# Covering a helical face of the antirestriction protein

The binder covers a mostly helical face of the antirestriction protein from Enterobacterales, a kind of protein that helps incoming DNA escape a host's restriction enzymes. Greasy side chains run through the middle of this surface, charged ones are scattered among them, and a loop lies at one edge.

Target sequence: MKTLPPEISAIRNSDEFYLYTVESRLKSCVNGKAVMLEMLIHRLFDKYVTGLPEFHRQGWSFMELSNGGFYFCPADERVFTIRIGNFSVSIDNHQLGMALTFDVLTAVFERTRDQAFHDALLALEAFFVEADRKNQADGIRAYLKFIKLV

The binder is a small helical protein of 92 residues.

Starting design: MTFDELLDILVQLLDADSPQEAVDKYVDIAEEKYGDKVKDEIKELKEIAKNKDEEKFEEFDKKNKDPLAKDLVLYFKKFLRLEKMFEKFKKQ

Predicted structure:
Amino acid sequence: MKTLPPEISAIRNSDEFYLYTVESRLKSCVNGKAVMLEMLIHRLFDKYVTGLPEFHRQGWSFMELSNGGFYFCPADERVFTIRIGNFSVSIDNHQLGMALTFDVLTAVFERTRDQAFHDALLALEAFFVEADRKNQADGIRAYLKFIKLV
Amino acid sequence: MTFDELLDILVQLLDADSPQEAVDKYVDIAEEKYGDKVKDEIKELKEIAKNKDEEKFEEFDKKNKDPLAKDLVLYFKKFLRLEKMFEKFKKQ
């Protein structure tokens, strides 16, 4: 009898040095890949998240996946309203974090063709597929649908 | 600065071998793209980065409102912190 594949778990990394872990996951040796990803994810958040009069950057968590993937996530456990062109999406902090990280990893891989970014993208996609099977990815699906339309 | 503009710049910095080289590349790109709007601020940032003077970065960041300069200061500060973390783990 074949065993089922293990599920992918997510663990919050509370280490103040989480960027070191991100660099390692990207097979980097002080190239600034982690800094680039963090800056781009935050900028994309500022682009799409509206209606927050004074959101401050200190409100992010880093999530590690058991398959080697990762995502950045707003630490505030709430539902955000985001605007993508003329479309509006209600999306919780974890789904938003996964969507933004996936979007940035896609964009960075397209420009660099660096396999480390592609591996990270595929690992995150596997987690997204699991979430979708559990009906816990509606916000991510809406996000990904709407960015293609604009 | 738009997301696409920031992405294009930061990807070009990945070939740098040090934070200082990355800052030099950032400044060169900014001068080529925006020249007249950021000249003096960009020269000041190069000198601060060359000396790795974190205190002067903080002073510059507080007084300067230019979005390009603020992005560069943020990038360099985080990169220096990452470099210090790597040095710490190498000693262990």

Every structure and every outcome below is computed; nobody has measured binding for any of these designs.

In the starting model, two binder helices do most of the work. Helix 1 lays Phe3, Leu6, Leu7 and Leu10 along the target's Leu40, Arg43, Leu44, Val104 and Val108. Helix 5 places Leu74, Tyr75, Phe79, Leu82 and Phe86 over the target's Met39, Val35, Tyr20 and the loop at Val30 to Gly32. Two salt bridges flank this greasy core: binder Asp71 with target Arg43, and binder Lys78 with target Glu38. Leu14, in the loop after helix 1, reaches the target's Lys33, Met36 and Phe117.

## Helix 4 and the loop that follows it

The first variant carries K62L + N64Y, one mutation in helix 4 and one in the loop after it. Computed binding stays about level with the starting design, which remains the best design so far. Neither Lys62 nor Asn64 has a lasting contact with the target, and neither do Leu62 and Tyr64. With nothing exchanged at the interface, a flat result is unsurprising.

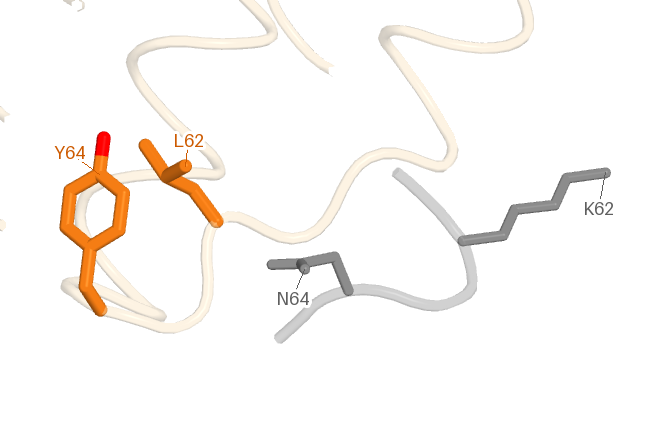
Close-up of K62L and N64Y, old side chains gray and new ones orange, with the old binder laid onto the new pose; no target residue, which would be blue, is close enough to be drawn. Throughout, dashed lines are the polar contacts of just the one model drawn; the text goes by what most predictions agree on, which may be fewer bonds.

## Helix 5 beside Met39 and Arg43

The next variant combines L74Y + Y75W, neighbors on helix 5. The modelled interface deteriorates, so the starting design stays in front. Leu74 originally rests on the target's Met39; Tyr74 loses that contact and only grazes Glu38 and His42. Trp75 keeps Met39 but gives up Val35. Small gains appear elsewhere, including Phe79 against Val35, while Phe3 loses Arg43. A likely reason is that the larger rings fit this greasy strip less well than the side chains they replace, though the pair cannot be separated.

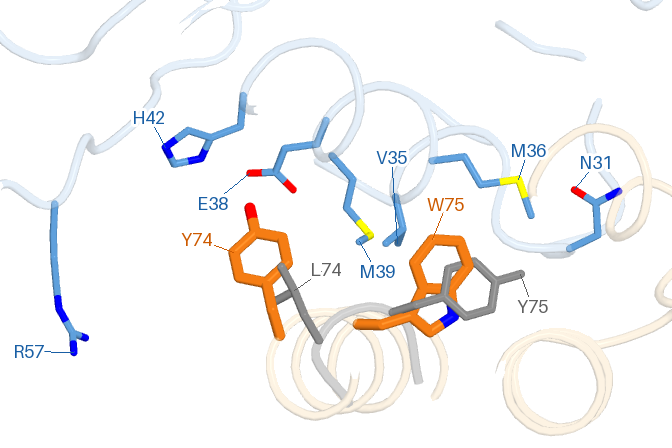
Close-up of Y75W and L74Y, with target residues Val35, Met36, Met39 and His42 among those drawn.

D71F + R81N also falls on helix 5. Computed binding goes down against the starting design, which is kept. Asp71 forms a salt bridge with the target's Arg43; Phe71 has no charge to offer and settles against Met39 instead. Arg81 has only a weak contact with the target's Glu16, and Asn81 has none. Leu14 also loses its backbone hydrogen bond to Asn31. The lost charge pairing at Arg43 probably matters, but R81N shares the result.

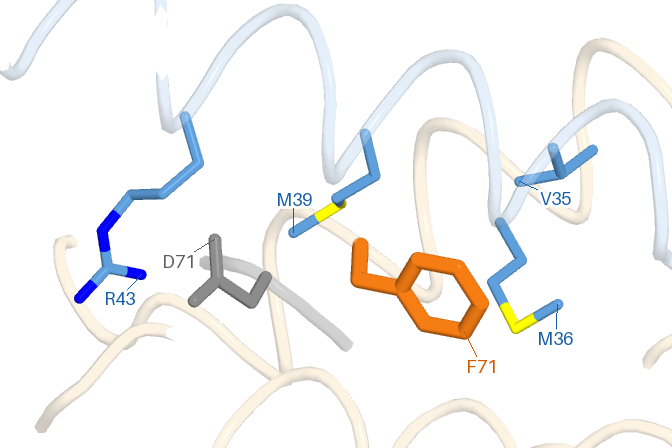
Close-up of D71F, with target residues Val35, Met36, Met39 and Arg43.

In L6E + K78N, one mutation sits on helix 1 and the other on helix 5. The variant is computed to be unfavorable relative to the starting design, which again stays the reference. Glu6 remains against the target's Leu40 and Arg43 and adds a salt bridge with Arg43. Asn78 still touches Val35 but loses the salt bridge that Lys78 makes with Glu38. Met1 also loses its backbone hydrogen bond to Arg43. One salt bridge is thus exchanged for another, and the likely cost is a charged side chain where a greasy one sat beside Leu40.

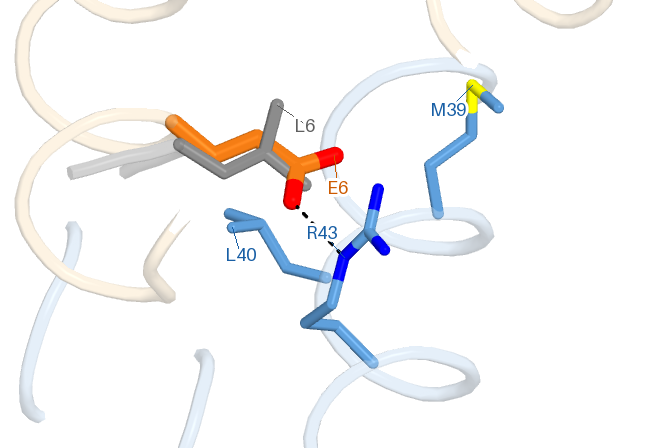
Close-up of L6E, with target residues Met39, Leu40 and Arg43.

## The loop after helix 1 and its surroundings

L14Y + K62L pairs a mutation in the loop after helix 1 with the helix 4 mutation already seen beside N64Y. Computed binding goes up by a large margin, and both mutations are carried forward in the new best design so far. Leu14 touches the target's Lys33, Met36 and Phe117, and its backbone hydrogen-bonds to Asn31. Tyr14 gives up that backbone bond but keeps all three neighbors, adds Thr112 and Asp114, and forms a hydrogen bond with Asp114. Leu62 still has no contact with the target. An aromatic ring with a polar group plausibly suits a patch that is part greasy and part polar, although no variant tests L14Y alone.

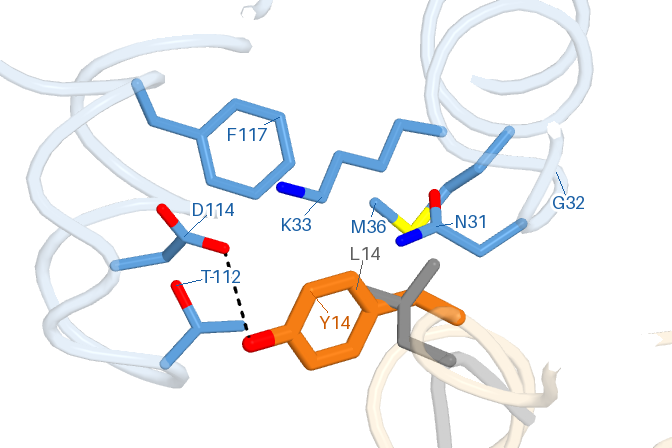
Close-up of L14Y, with target residues Asn31, Lys33, Met36, Thr112, Asp114 and Phe117 among those drawn.

F3M + A16M changes the start of helix 1 and the loop after it. Against the new best design so far, the modelled interface deteriorates, and neither mutation is kept. Phe3 sits among the target's Leu40, Arg43, Leu44 and Val104; Met3 holds the first three but loses Val104. Residue 16 stays at the margin, with Met16 only lightly touching Val30. Tyr14 also loses its packing against Asp114. Swapping an aromatic ring for a flexible chain may fill the Phe3 site less well.

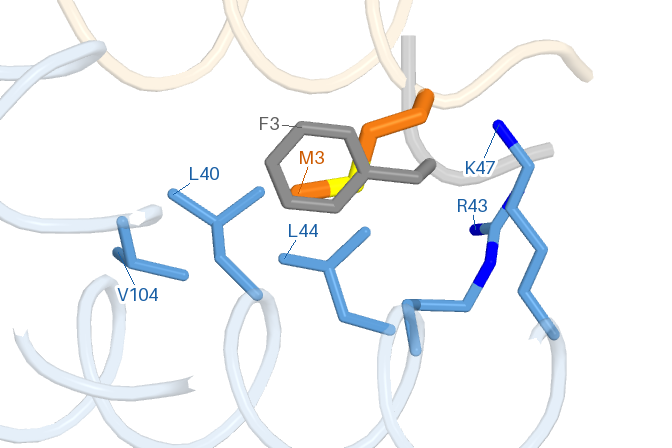
Close-up of F3M, with target residues Leu40, Arg43, Leu44, Lys47 and Val104.

D15S + K78T joins another loop mutation to one on helix 5. Computed binding goes down sharply, and the best design so far is unchanged. Asp15 does not contact the target, and neither does Ser15. Lys78 lies along the target's Val35 and makes a salt bridge with Glu38; Thr78 keeps only Val35. Tyr75 loses Met36 and Phe79 loses Asn31, while a few contacts appear elsewhere. Leaving Glu38 without its positive partner is a reasonable part of the explanation, and it also fits the earlier K78N variant.

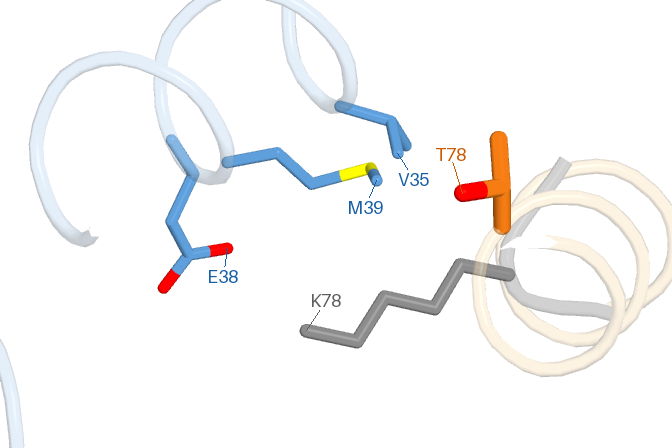
Close-up of K78T, with target residues Val35, Glu38 and Met39.

## Helix 1 over Leu40, Arg43 and Val104

F3H + F79S takes an aromatic residue away from each of the two main helices. The variant is computed to be strongly unfavorable, and the best design so far stands. The whole binder shifts on the target. His3 leaves Leu40, Arg43 and Val104 for Tyr48 and Ile147, with hydrogen bonds to Tyr48 and Asp103, while Ser79 loses the contacts Phe79 had with Asn31 and Gly32. Leu6 and Leu7 both come away from Leu40. Smaller, more polar side chains probably anchor these greasy sites poorly, but the shift blurs any finer reading.

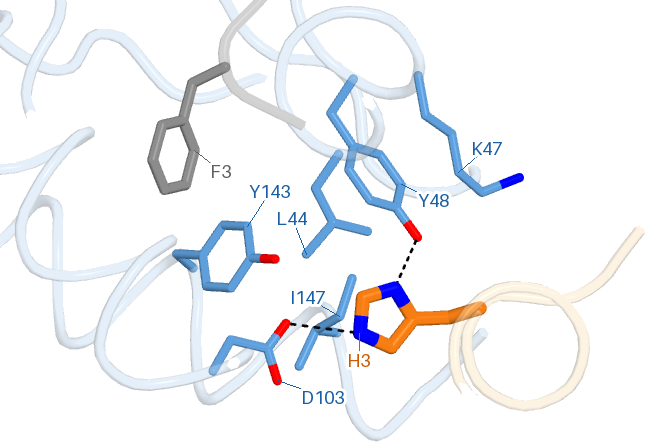
Close-up of F3H, with the old binder laid onto the new pose and target residues Leu44, Tyr48, Asp103 and Ile147 among those drawn.

M1W + L10R alters the binder's first residue and the middle of helix 1. Computed binding falls steeply, and the mutations are dropped. Beforehand, the backbone of Met1 hydrogen-bonds to the target's Arg43, and Leu10 rests on Met36. Afterwards the model does not place the binder reliably, so there are no new contacts to interpret. A charged arginine is a poor match for a greasy neighbor such as Met36, which may contribute.

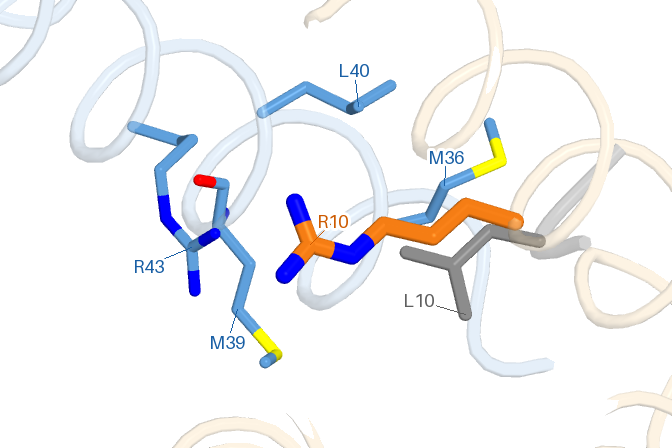
Close-up of L10R, with target residues Met36, Met39, Leu40 and Arg43.

F3Y + D71A returns to two positions seen before. The modelled interface deteriorates badly against the best design so far, which does not change. Tyr3 keeps every target neighbor of Phe3: Leu40, Arg43, Leu44 and Val104. Ala71, in contrast, loses the salt bridge with Arg43 and is left with a faint contact to Met39. Tyr14 also stops packing against Asp114. The missing charge pair is the clearest change and a plausible cause, though an effect of F3Y cannot be excluded.

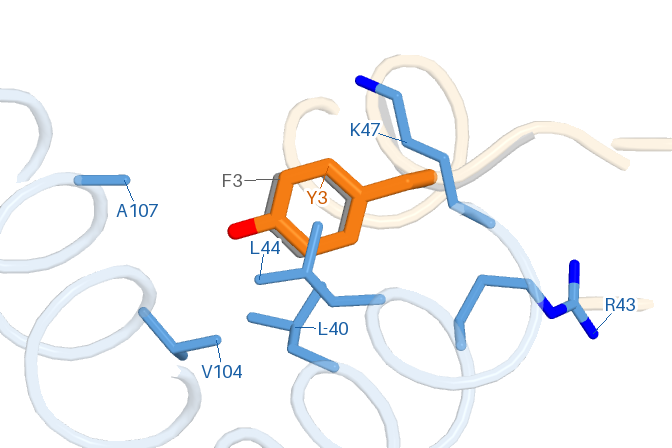
Close-up of F3Y, with target residues Leu40, Arg43, Leu44, Val104 and Ala107 among those drawn.

L6Y + Y14F modifies helix 1 and the loop after it. Computed binding drops heavily, and Leu6 and Tyr14 are retained. Tyr6 stays on the target's Leu40 and Arg43 but loses Met39. Phe14 keeps only Met36, giving up Lys33, Thr112, Asp114 and Phe117 along with the hydrogen bond to Asp114. Phenylalanine's side chain cannot form that bond, which probably accounts for part of the loss; L6Y may account for some as well.

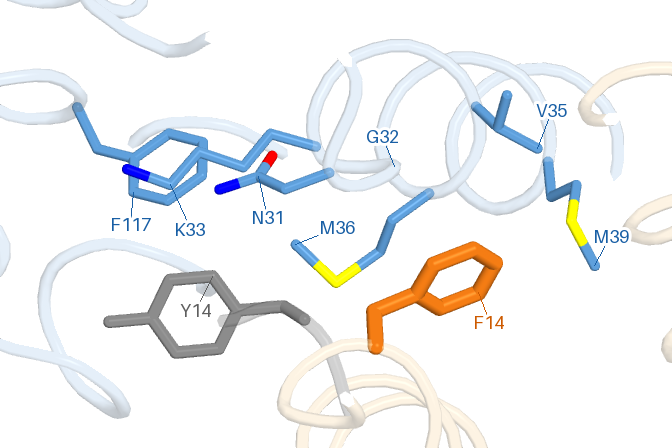
Close-up of Y14F, with target residues Lys33, Met36, Met39 and Phe117 among those drawn.

L7M + M85I exchanges one greasy side chain for another on each main helix. Computed binding is essentially unchanged, and the best design so far keeps its place. Leu7 touches the target's Leu40; Met7 does too, and adds Ala107. Ile85 holds the same contact with Phe17 that Met85 has. Similar size and the same greasy character offer a simple explanation for the level result.

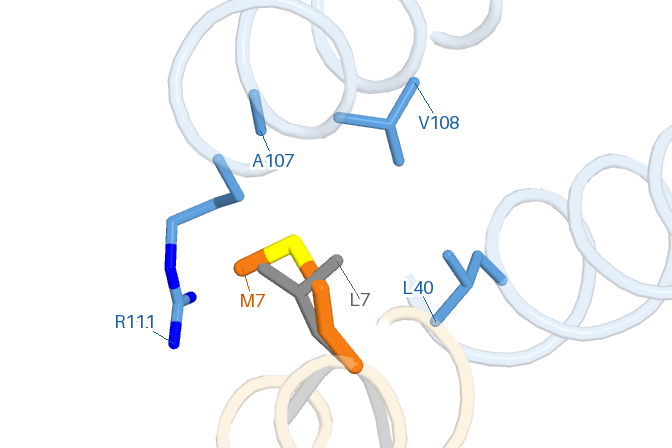
Close-up of L7M, with target residues Leu40, Ala107, Val108 and Arg111.

L10G + A16L shrinks a side chain on helix 1 and enlarges one in the loop. The variant is computed to be much less favorable than the best design so far, and it goes no further. Leu10 rests on the target's Met36, whereas Gly10 has no side chain to cover it. Leu16, like Ala16, makes only marginal contact, near Asn31. Phe3 also loses Arg43. The bare spot over Met36 is the likeliest reason visible in the contacts.

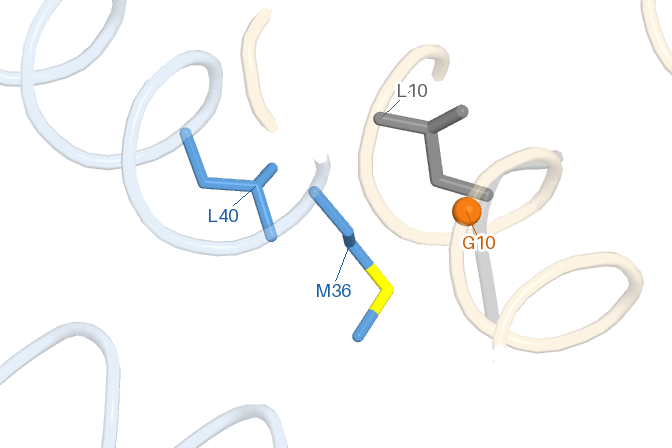
Close-up of L10G, with target residues Met36 and Leu40.

F3D + L82M places an acid at the start of helix 1 and changes a greasy residue on helix 5. Computed binding goes down, and the best design so far is retained. Asp3 trades the packing of Phe3 for salt bridges with the target's Arg43 and Lys47. Met82 keeps Leu19 and Glu23, loses Tyr20, and gains Asn31 and Val35. Binder Asp4 picks up a salt bridge with Arg111, yet Leu6 leaves Leu40. The added charge pairs apparently do not make up for the lost greasy contact.

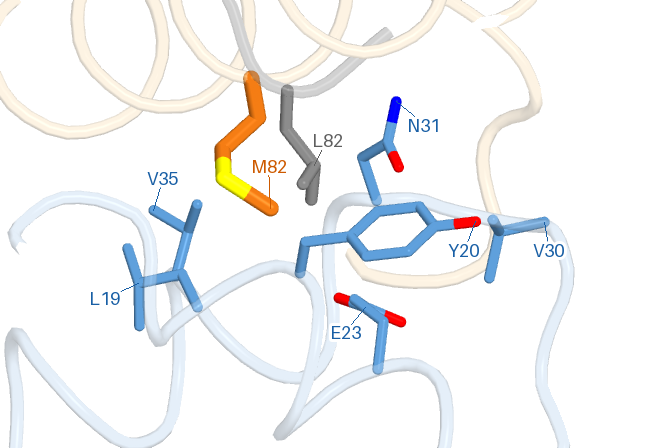
Close-up of L82M, with target residues Leu19, Tyr20, Glu23, Val30, Asn31 and Val35.

## Helix 1 beside Arg111

D8E + L72V lengthens an acid on helix 1 and trims a residue on helix 5. The modelled interface improves, and both mutations join the new best design so far. Asp8 makes a salt bridge with the target's Arg111, and Glu8 preserves it. Neither Leu72 nor Val72 touches the target. Leu7 gains Arg111 and Lys78 gains Met39, while Phe89 loses Phe17. These modest shifts do not clearly explain the improvement, and the two mutations are not separated.

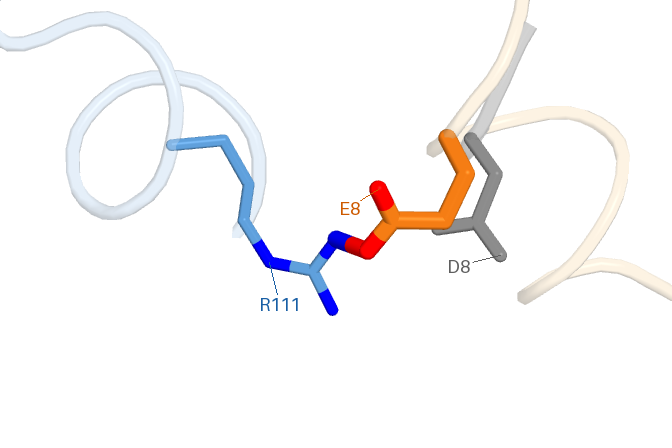
Close-up of D8E, with target residue Arg111.

## The complete interface

The best design overall carries L14Y, K62L, D8E and L72V, and its computed binding is far better than that of the starting design. Its modelled interface is confidently placed. Tyr14 and Glu8 hold the contacts described above, and Tyr75 now also hydrogen-bonds to the backbone of the target's Gly32.

Final design: MTFDELLEILVQLYDADSPQEAVDKYVDIAEEKYGDKVKDEIKELKEIAKNKDEEKFEEFDLKNKDPLAKDVVLYFKKFLRLEKMFEKFKKQ

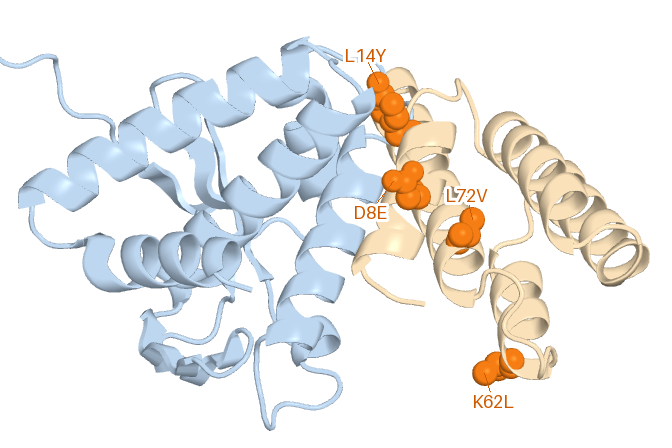
The whole final complex, with the target pale blue, the binder pale orange, and the side chains that differ from the starting design shown as orange spheres.

## What this target wants from a binder

The predictions favor a greasy helix 1 over the target's Leu40, Met36 and Val104. Phe3 is worth keeping: methionine, histidine, tyrosine and aspartate all accompany a loss there, though always with a second mutation. Leu6 and Leu10 follow the same pattern, with polar, charged or missing side chains doing poorly in paired variants. Position 7 seems more tolerant, since methionine appears acceptable there.

At position 14, the predictions favor tyrosine, which can cover Met36 and also hydrogen-bond with Asp114. It arrives with a large gain and its replacement by phenylalanine comes with a large loss, but neither change is tested alone.

Charge is best placed opposite charge. The predictions favor an acid at position 71 for Arg43, a lysine at position 78 for Glu38, and an acid at position 8 for Arg111, where glutamate may be slightly preferable to aspartate. On the rest of helix 5, Leu74, Tyr75, Phe79 and Leu82 are sensible to leave in place, while position 85 appears to accept either methionine or isoleucine. The main things to avoid are breaking the salt bridges at positions 71 and 78, and putting charge or empty space where the target's surface is greasy.